The binder covers a mixed surface on a thioredoxin family protein from Bacteroidota. A helical stretch rich in basic and aromatic side chains forms one side, a helix near the target's C-terminus forms the other, and loops lie alongside. The 63-residue minibinder meets this surface with its first and third helices and the loops near both ends of its chain.

Target sequence: MIFNEASRHFSYPGFLDYAAQEVALNESRPERIADPKYAHYTKLNFQRMKRWDKTFVPDEQIIEQLKTAGPQEWWVITEAWCGDSAQNLPVIAALAREAGIPLHIVLRDENPGIMDQFLTNGSKSIPILVSFDQQGQQLFRWGPRPAAAQLLMEDWKANPAGRDFEAFELEMHRWYTENKGKDTQAAILDLV

Starting binder: QKEIINLEELFDEEEIDIAVKFLQDQLEKKTGKRPTYEEAKEAIRTNYAQYAEVLPIHPPGLQ

In silico complex, binder last:
């Protein structure tokens, strides 16, 4: 199974600790920062994931159905600066935890050989969730975002209506906030 | 016409604090003057589209 080649992997709590450490390192050693926007995204996303963890209530019926899906393990390839990851990984992690599914997280840029196996229309889009059975056979793949969020992005590209990329990003955030993880949960259940 | 953003409906207080401090830093770098926290927060609230690049909702990684 390709994810065994990862340089390292994290549990979800371990990924949160990694993100917190990245924020602390960026603040104590600012000369390490190549792009201030990515450092800012990492800090914002860390707080955003904590907000999701405090407020998100996974769907009990979906959890019950996931428990009946048979033995599997979940792997996510992503990065702490990724906005779609901050909005989806807490949902994935809550489902995995409540259904008793082991979850492992790997970093995209440390693992180019893994990322190249999970391109989305040729791009290195993240997060990507991949499930494997006990024999290491891939069961399904999900990502990088829910279908309705993807349509929102495609609509903006076709008709910006004066919105720059950052104004579109606010619409995407509003969508995730109002959807409350409903679509991500449903999409993952449909794949299991 | 400017949309007034209800930041508290979309973000928690810590997210807002992070964004406001980033805007303070960016404006100081660009203009040589650092706005107060309250000035930067109100600027985000009333001029979000103009300052959206400093409230990164979905950072680079989209196609």
């Amino acid at each position: 199974m390709i994810f065994n080649e990862a340089s390292r992997h994290f549990s979800y709590p371990g990924f949160l600790d990694y993100a917190a450490q990245e924020v602390a390192l960026n603040e104590s050693r600012p000369e390490r920062i190549a792009d201030p926007k990515y450092a800012h995204y990492t800090k914002l996303n860390f707080q955003r994931m904590k907000r999701w963890d405090k407020t998100f209530v996974p769907d009990e019926q979906i959890i019950e159905q996931l428990k009946t899906a048979g033995p599997q393990e979940w792997w996510v390839i992503t990065e702490a600066w990724c906005g779609d990851s901050a909005q989806n990984l807490p949902v994935i992690a809550a489902l995995a935890r409540e259904a008793g599914i082991p979850l492992h997280i790997v970093l995209r840029d440390e693992n180019p050989g893994i990322m190249d196996q999970f391109l989305t229309n040729g791009s290195k889009s993240i997060p990507i969730l991949v499930s494997f059975d006990q024999q290491g056979q891939q069961l399904f793949r999900w990502g990088p975002r829910p279908a309705a969020a993807q349509l929102l992005m495609e609509d903006w590209k076709a008709n910006p209506a004066g919105r720059d990329f950052e104004a579109f990003e606010l619409e995407m955030h509003r969508w995730y906030t109002e959807n409350k993880g409903k679509d991500t949960q449903a999409a993952i259940l449909d794949l299991v | 016409q400017k949309e007034i953003i209800n930041l508290e409906e979309l973000f928690d207080e810590e997210e807002i604090d992070i964004a406001v401090k980033f805007l303070q830093d960016q404006l100081e770098k660009k203009t040589g003057k650092r706005p107060t926290y309250e000035e930067a927060k109100e600027a985000i609230r009333t001029n979000y589209a103009q300052y959206a690049e400093v409230l990164p909702i979905h950072p680079p990684g989209l196609q």

All structures and effects described here come from computational prediction, and none has been measured. Each step mutates the binder and compares the result with the reference, the best design so far, which is initially the starting binder.

## Step 1

Y48L+E53Y+L62Y changes the third helix and the C-terminal tail. Y48 rests on target L170, while E53 only grazes target K37, and L62 target D84 and R145. Predicted binding is about the same, so the reference stays. L48 keeps the L170 contact, Y53 meets target Y41 and E166, and Y62 lies against target W81 and C82 and hydrogen-bonds to the I126 backbone. These added contacts bring no evident net benefit.

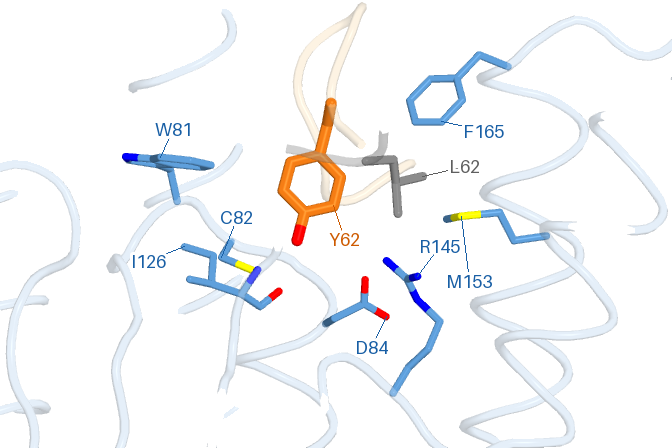
L62Y near target W81, C82 and I126, with the old side chain in gray, the new one in orange and target residues in blue. Each close-up shows one of several predicted models, with close polar atoms joined by dashes; the discussion ignores those that don't recur across predictions.

## Step 2

In L10I+E15K, the original L10 lies against target R174 and makes a backbone hydrogen bond to H173. E15, in the first helix, forms salt bridges with target R48 and R51. The variant is predicted to bind much more weakly and has no reliable placement on the target. Lysine facing the arginines would turn attraction into repulsion, although L10I may also contribute.

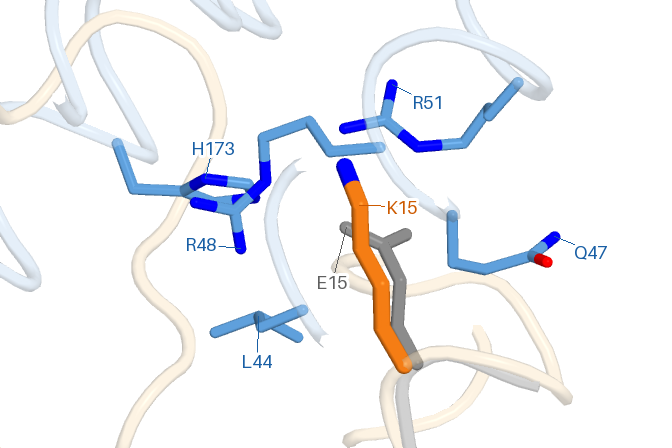
E15K overlaid on the reference pose, near target Q47, R48 and R51.

## Step 3

L10P+Q63K replaces the same leucine, beside target H173 and R174, and the terminal glutamine, which brushes target S123, S125 and K157. Much weaker binding is predicted, with no dependable bound structure. Proline restricts the backbone and has a shorter nonpolar reach than leucine, so it may distort this loop. The effect of Q63K cannot be separated.

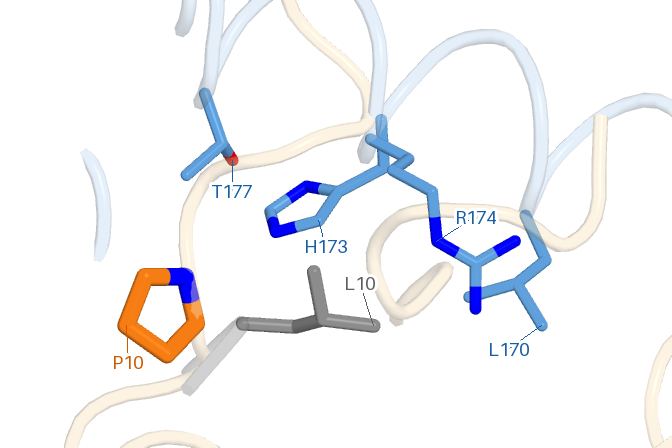
L10P overlaid on the reference pose, near target H173, R174 and T177.

## Step 4

E15T+H58F alters the glutamate paired with target R48 and R51 and a tail histidine that sits among target D84, E169, M172 and Y176. This pair is expected to bind far more weakly, and its position on the target is uncertain. Threonine cannot form salt bridges, and phenylalanine puts a nonpolar ring near acidic groups. Either could be responsible.

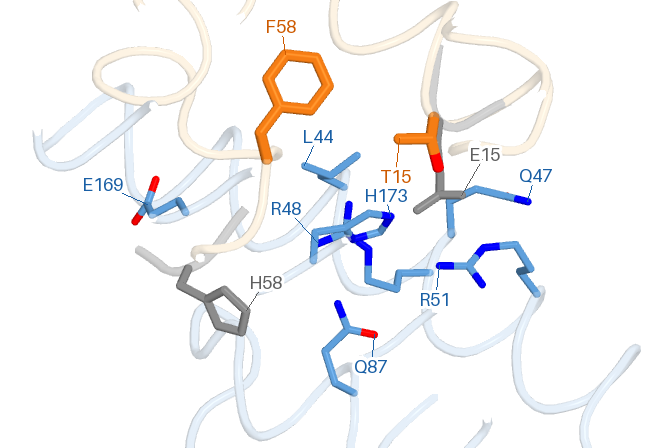
H58F and E15T overlaid on the reference pose, with target R48, R51, E169 and H173.

## Step 5

F11I+L55Y changes a residue in each terminal loop. F11 lies against target H173, whereas L55 has no consistent partner. The prediction is for much weaker binding, without a well-defined complex. A branched isoleucine may cover the histidine less well than a flat ring does, but the tyrosine could also be at fault.

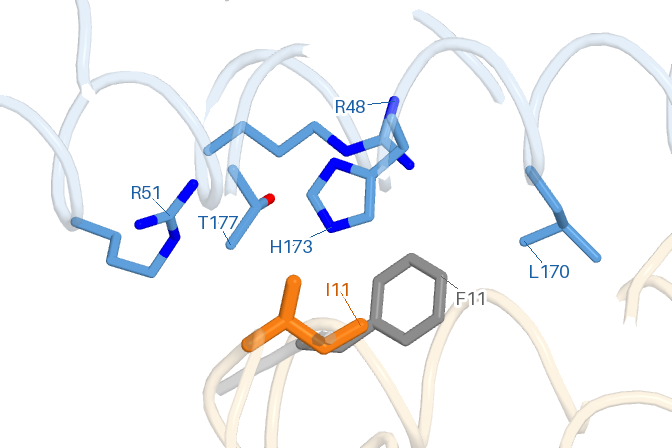
F11I near target L170, H173 and T177.

## Step 6

E3D+L55R shortens the glutamate that forms a salt bridge with target R174 and puts a charge at the unengaged position 55. Predicted binding is essentially unchanged, and the reference is kept. Neither new residue holds a steady contact. The binder shifts, losing its A52 contact with target E166 and its V54 hydrogen bond to target H40. The E3 salt bridge appears dispensable in this setting.

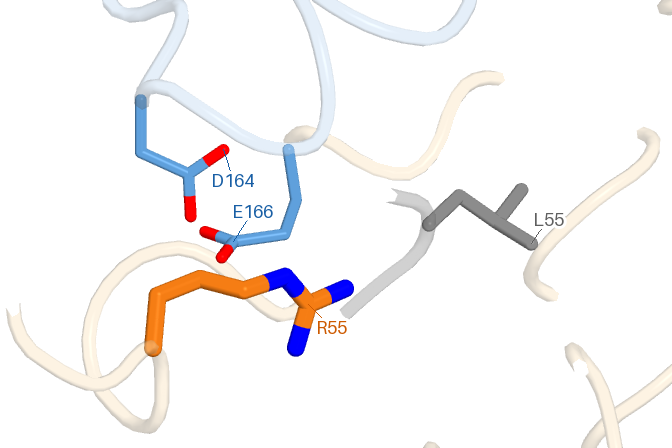
L55R near target D164 and E166, with the old binder overlaid on the new pose.

## Step 7

D12H+E15K+F22L involves the first helix and the loop before it. D12 hydrogen-bonds to target Q47 and lies against R51, E15 pairs with target R48 and R51, and F22 touches target H40. The variant is predicted to bind far more weakly and cannot be placed with confidence. Removing both acids and adding a lysine probably mismatches the basic patch, though the loss of F22 may add to the effect.

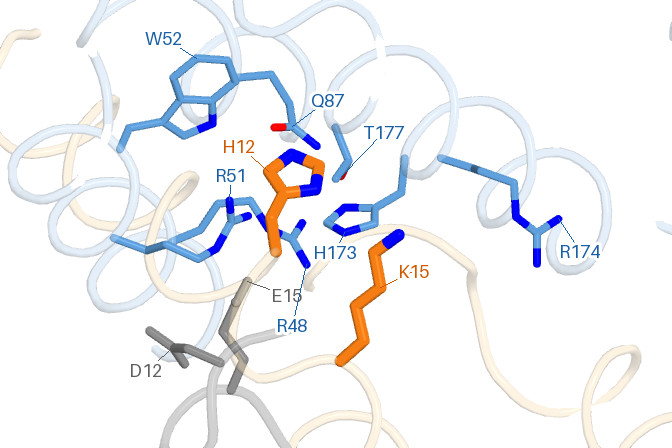
E15K and D12H overlaid on the reference pose, near target R48, R51 and H173.

## Step 8

In F11L+E14L+I18M, the residues replaced contact target H173 (F11), Q47 (E14), and K43 and Q47 (I18). Binding is again predicted to be much weaker, with no trustworthy structure. As in step 5, an aliphatic side chain replaces the F11 ring, suggesting that the ring matters. The helix mutations remain possible causes.

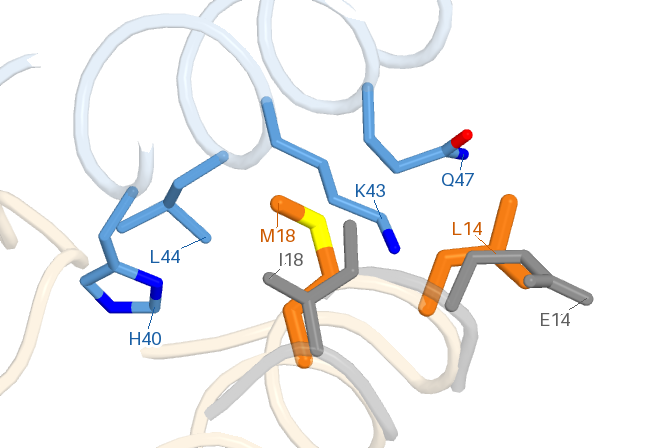
I18M and E14L overlaid on the reference pose, near target K43, L44 and Q47.

## Step 9

L55F+L62Y places aromatic rings at two tail positions. L55 has no steady contact, and L62 only skims target D84 and R145. The variant is predicted to bind much more tightly and becomes the reference.

F55 rests on target L44 and makes a backbone hydrogen bond to H173, linking the two sides of the site. Y62 hydrogen-bonds to target R145 and touches M153. The larger side chains plausibly fill space that the leucines leave open. L62Y brings no net gain among the mutations of step 1, which points toward F55 or the combination, but neither is tested alone.

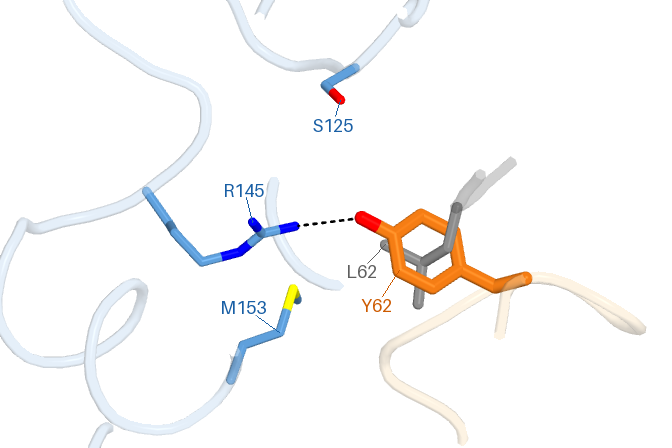
L62Y near target S125, R145 and M153, with the old binder overlaid on the new pose.

## Step 10

F55Y+P60E adds a hydroxyl to the ring beside target L44 and replaces a proline that lies against target K37, Y38 and Y41. Much weaker binding is predicted. The binder shifts, neither new residue keeps a steady contact, and the salt bridge between E53 and target K37 disappears. The hydroxyl may fit poorly near L44, or the tail may need the rigidity and nonpolar surface of proline.

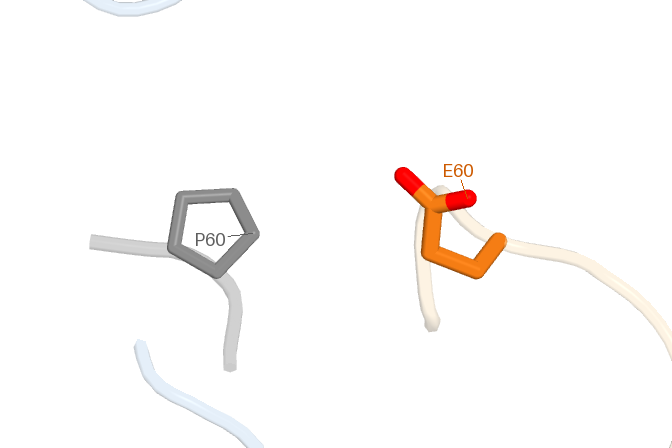
P60E, with the old binder overlaid on the new pose and no target residue close enough to draw.

## Step 11

T36S+Y48K+I57L spans three regions. T36 has no steady partner, Y48 rests on target L170, and I57 lies against target M172 and H173 with a backbone hydrogen bond to G83. The variant is predicted to bind about as tightly as the reference and is not kept. K48 makes little contact, but binder Y51 now covers target L170 and H173, perhaps compensating. L57 retains the M172 and H173 contacts and reaches target Y176.

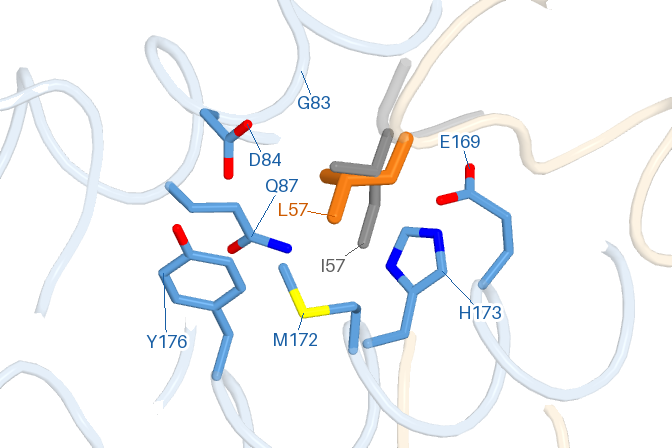
I57L near target G83, M172, H173 and Y176.

## Step 12

L10M+E15D makes two conservative changes. L10 now lies against target R174 and T177, and E15 still pairs with target R48 and R51. The pair is predicted to bind far more weakly, and no reliable complex emerges. Aspartate keeps the charge but is one carbon shorter, so reach may matter as well. Methionine may also fit less well than leucine.

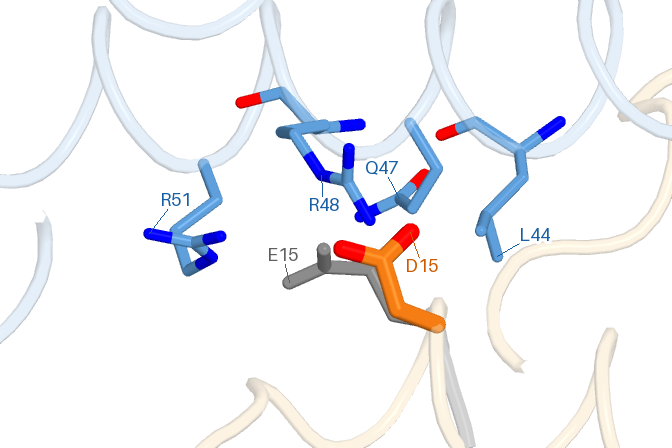
E15D overlaid on the reference pose, near target Q47, R48 and R51.

## Step 13

I57V+Y62F trims the isoleucine beside target M172 and H173 and removes the hydroxyl from the tyrosine that hydrogen-bonds to target R145. Predicted binding is much weaker. V57 keeps its main contacts, but F62 hardly reaches the target, and F55 loses its hold on target L44 and H173. The hydroxyl may anchor the tail, although the smaller valine could also loosen it.

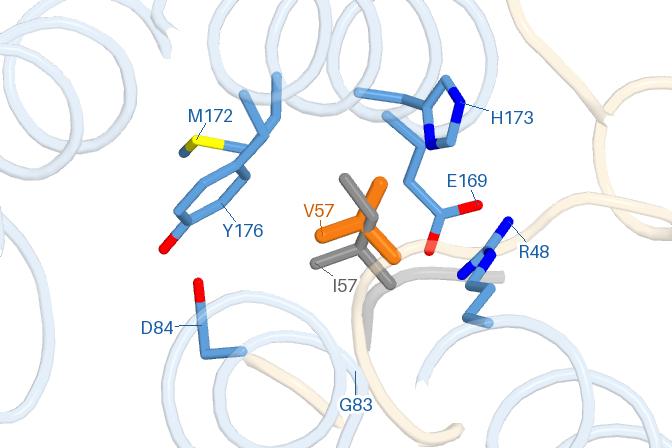
I57V near target G83, D84, M172 and H173.

## Step 14

L10P+D12G+F55P replaces residues that contact target R174 and T177 (L10), Q47 and R51 (D12), and L44 and H173 (F55). The variant is expected to bind much more weakly, and its placement is unresolved. Each mutation removes contact surface and changes backbone flexibility, so both loops may be disturbed.

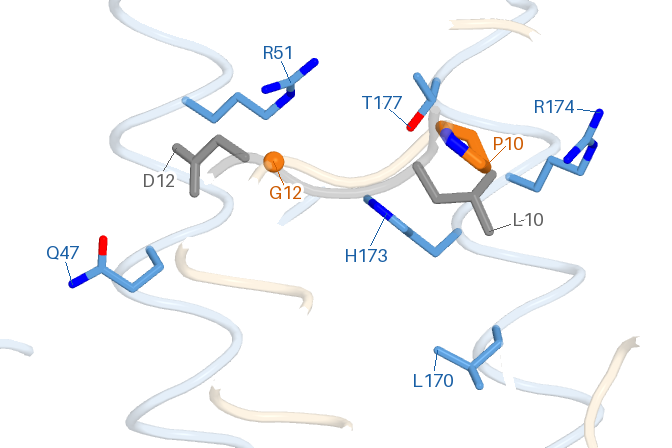
L10P and D12G near target Q47, R51, R174 and T177.

## Step 15

In L10I+D12V+E15Y, the leucine beside target R174 and T177 changes together with both acids facing target Q47, R48 and R51. Far weaker binding is predicted, with no credible bound position. Neither valine nor tyrosine offers the arginines a negative charge, which is a likely cause. L10I again changes alongside E15, leaving its own effect unknown.

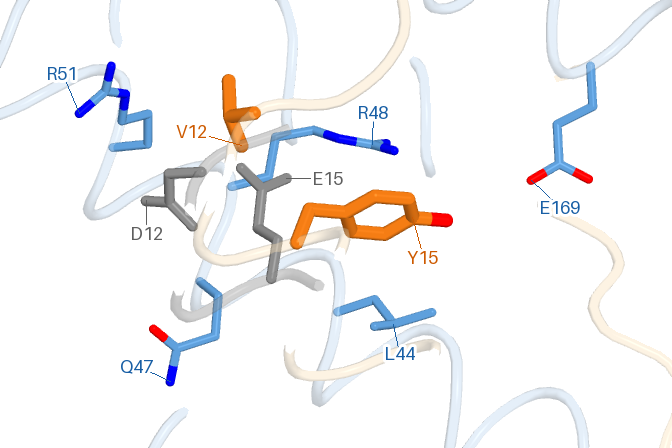
E15Y and D12V near target Q47, R48 and R51.

## Step 16

F11D+F55S replaces the ring against target H173 and the ring against target L44 with small polar side chains. This variant is predicted to bind much more weakly and has no convincing pose. Lost nonpolar contact is a plausible explanation, consistent with the other F11 variants, though the two mutations cannot be told apart.

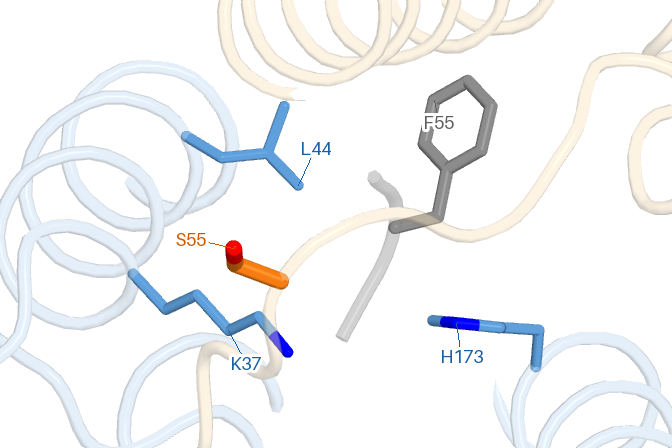
F55S overlaid on the reference pose, near target K37, L44 and H173.

## Step 17

Y48K+Y51F+H58N changes the third helix and the tail. Y48 rests on target L170, and Y51 has no steady contact. H58 touches target M153, F165 and F168 and hydrogen-bonds to E169. The variant is predicted to bind more tightly and becomes the reference.

K48 makes little contact, while F51 covers target L170 and H173. N58 hydrogen-bonds to target D84 and to the backbone of G83 and D84, and its small amide appears well suited to this polar loop. Y48K and a similar contact from position 51 also occur in step 11 without a gain. That suggests a role for N58 or the loss of the Y51 hydroxyl, but isolates neither.

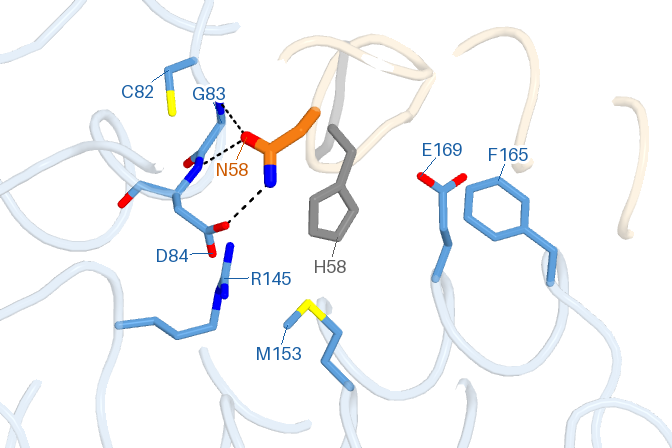
H58N near target C82, G83, D84 and E169.

## Step 18

E14D+E15D+A49D introduces three aspartates. E14 touches target Q47, E15 pairs with target R48 and R51, and A49 grazes target E166. Much weaker binding is predicted. D14 loses its contact, D15 forms no salt bridges, and D49 sits close to the like charge of target E166. The missing salt bridges support the need for glutamate's length inferred in step 12, and repulsion at D49 probably adds to the loss.

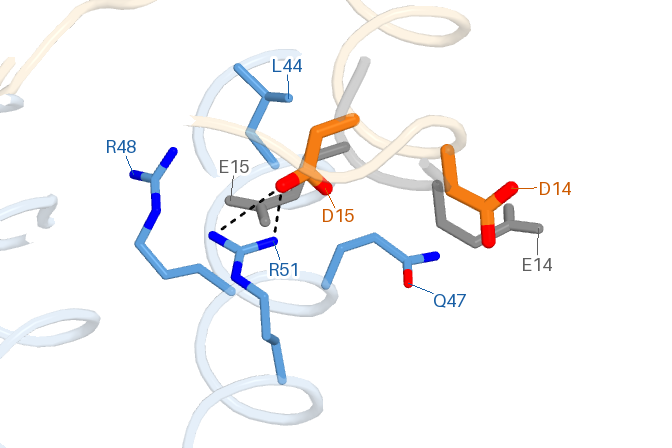
E15D and E14D near target L44, Q47, R48 and R51.

## The final design

The best design is that of step 17, which carries Y48K+Y51F+L55F+H58N+L62Y. It is predicted to bind much more tightly than the starting binder, and its modelled interface is confident.

Final binder: QKEIINLEELFDEEEIDIAVKFLQDQLEKKTGKRPTYEEAKEAIRTNKAQFAEVFPINPPGYQ

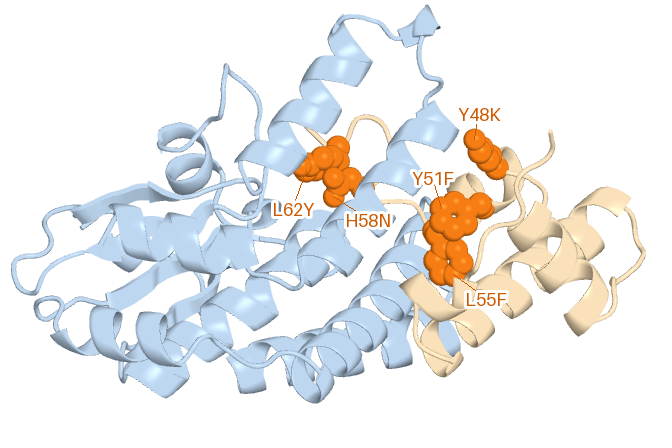
The final complex, with the target in pale blue, the binder in pale orange and side chains that differ from the start as orange spheres.

## What the predictions favor

At target Q47, R48 and R51, the predictions favor acidic binder residues: aspartate at 12 and glutamate at 15, where both charge and length appear to count. Around target L44, L170, H173 and T177, they favor nonpolar cover from L10, F11, F51 and F55. Leucine at 10 and phenylalanine at 11 are best retained, since every variant replacing either is predicted to bind much more weakly.

In the tail, the favored residues are isoleucine or leucine at 57 against target M172 and H173, asparagine at 58 for the target G83–D84 loop, and proline at 60. Position 62 favors tyrosine, which in the final design lies against target W81 and hydrogen-bonds to the I126 backbone. Positions 3 and 48 appear more tolerant.

Because every step combines mutations, these preferences remain inferences. The predictions argue against a basic, neutral or shortened side chain at 15, proline at 10, a small side chain at 55, loss of the hydroxyl at 62, and an acid at 49 beside target E166.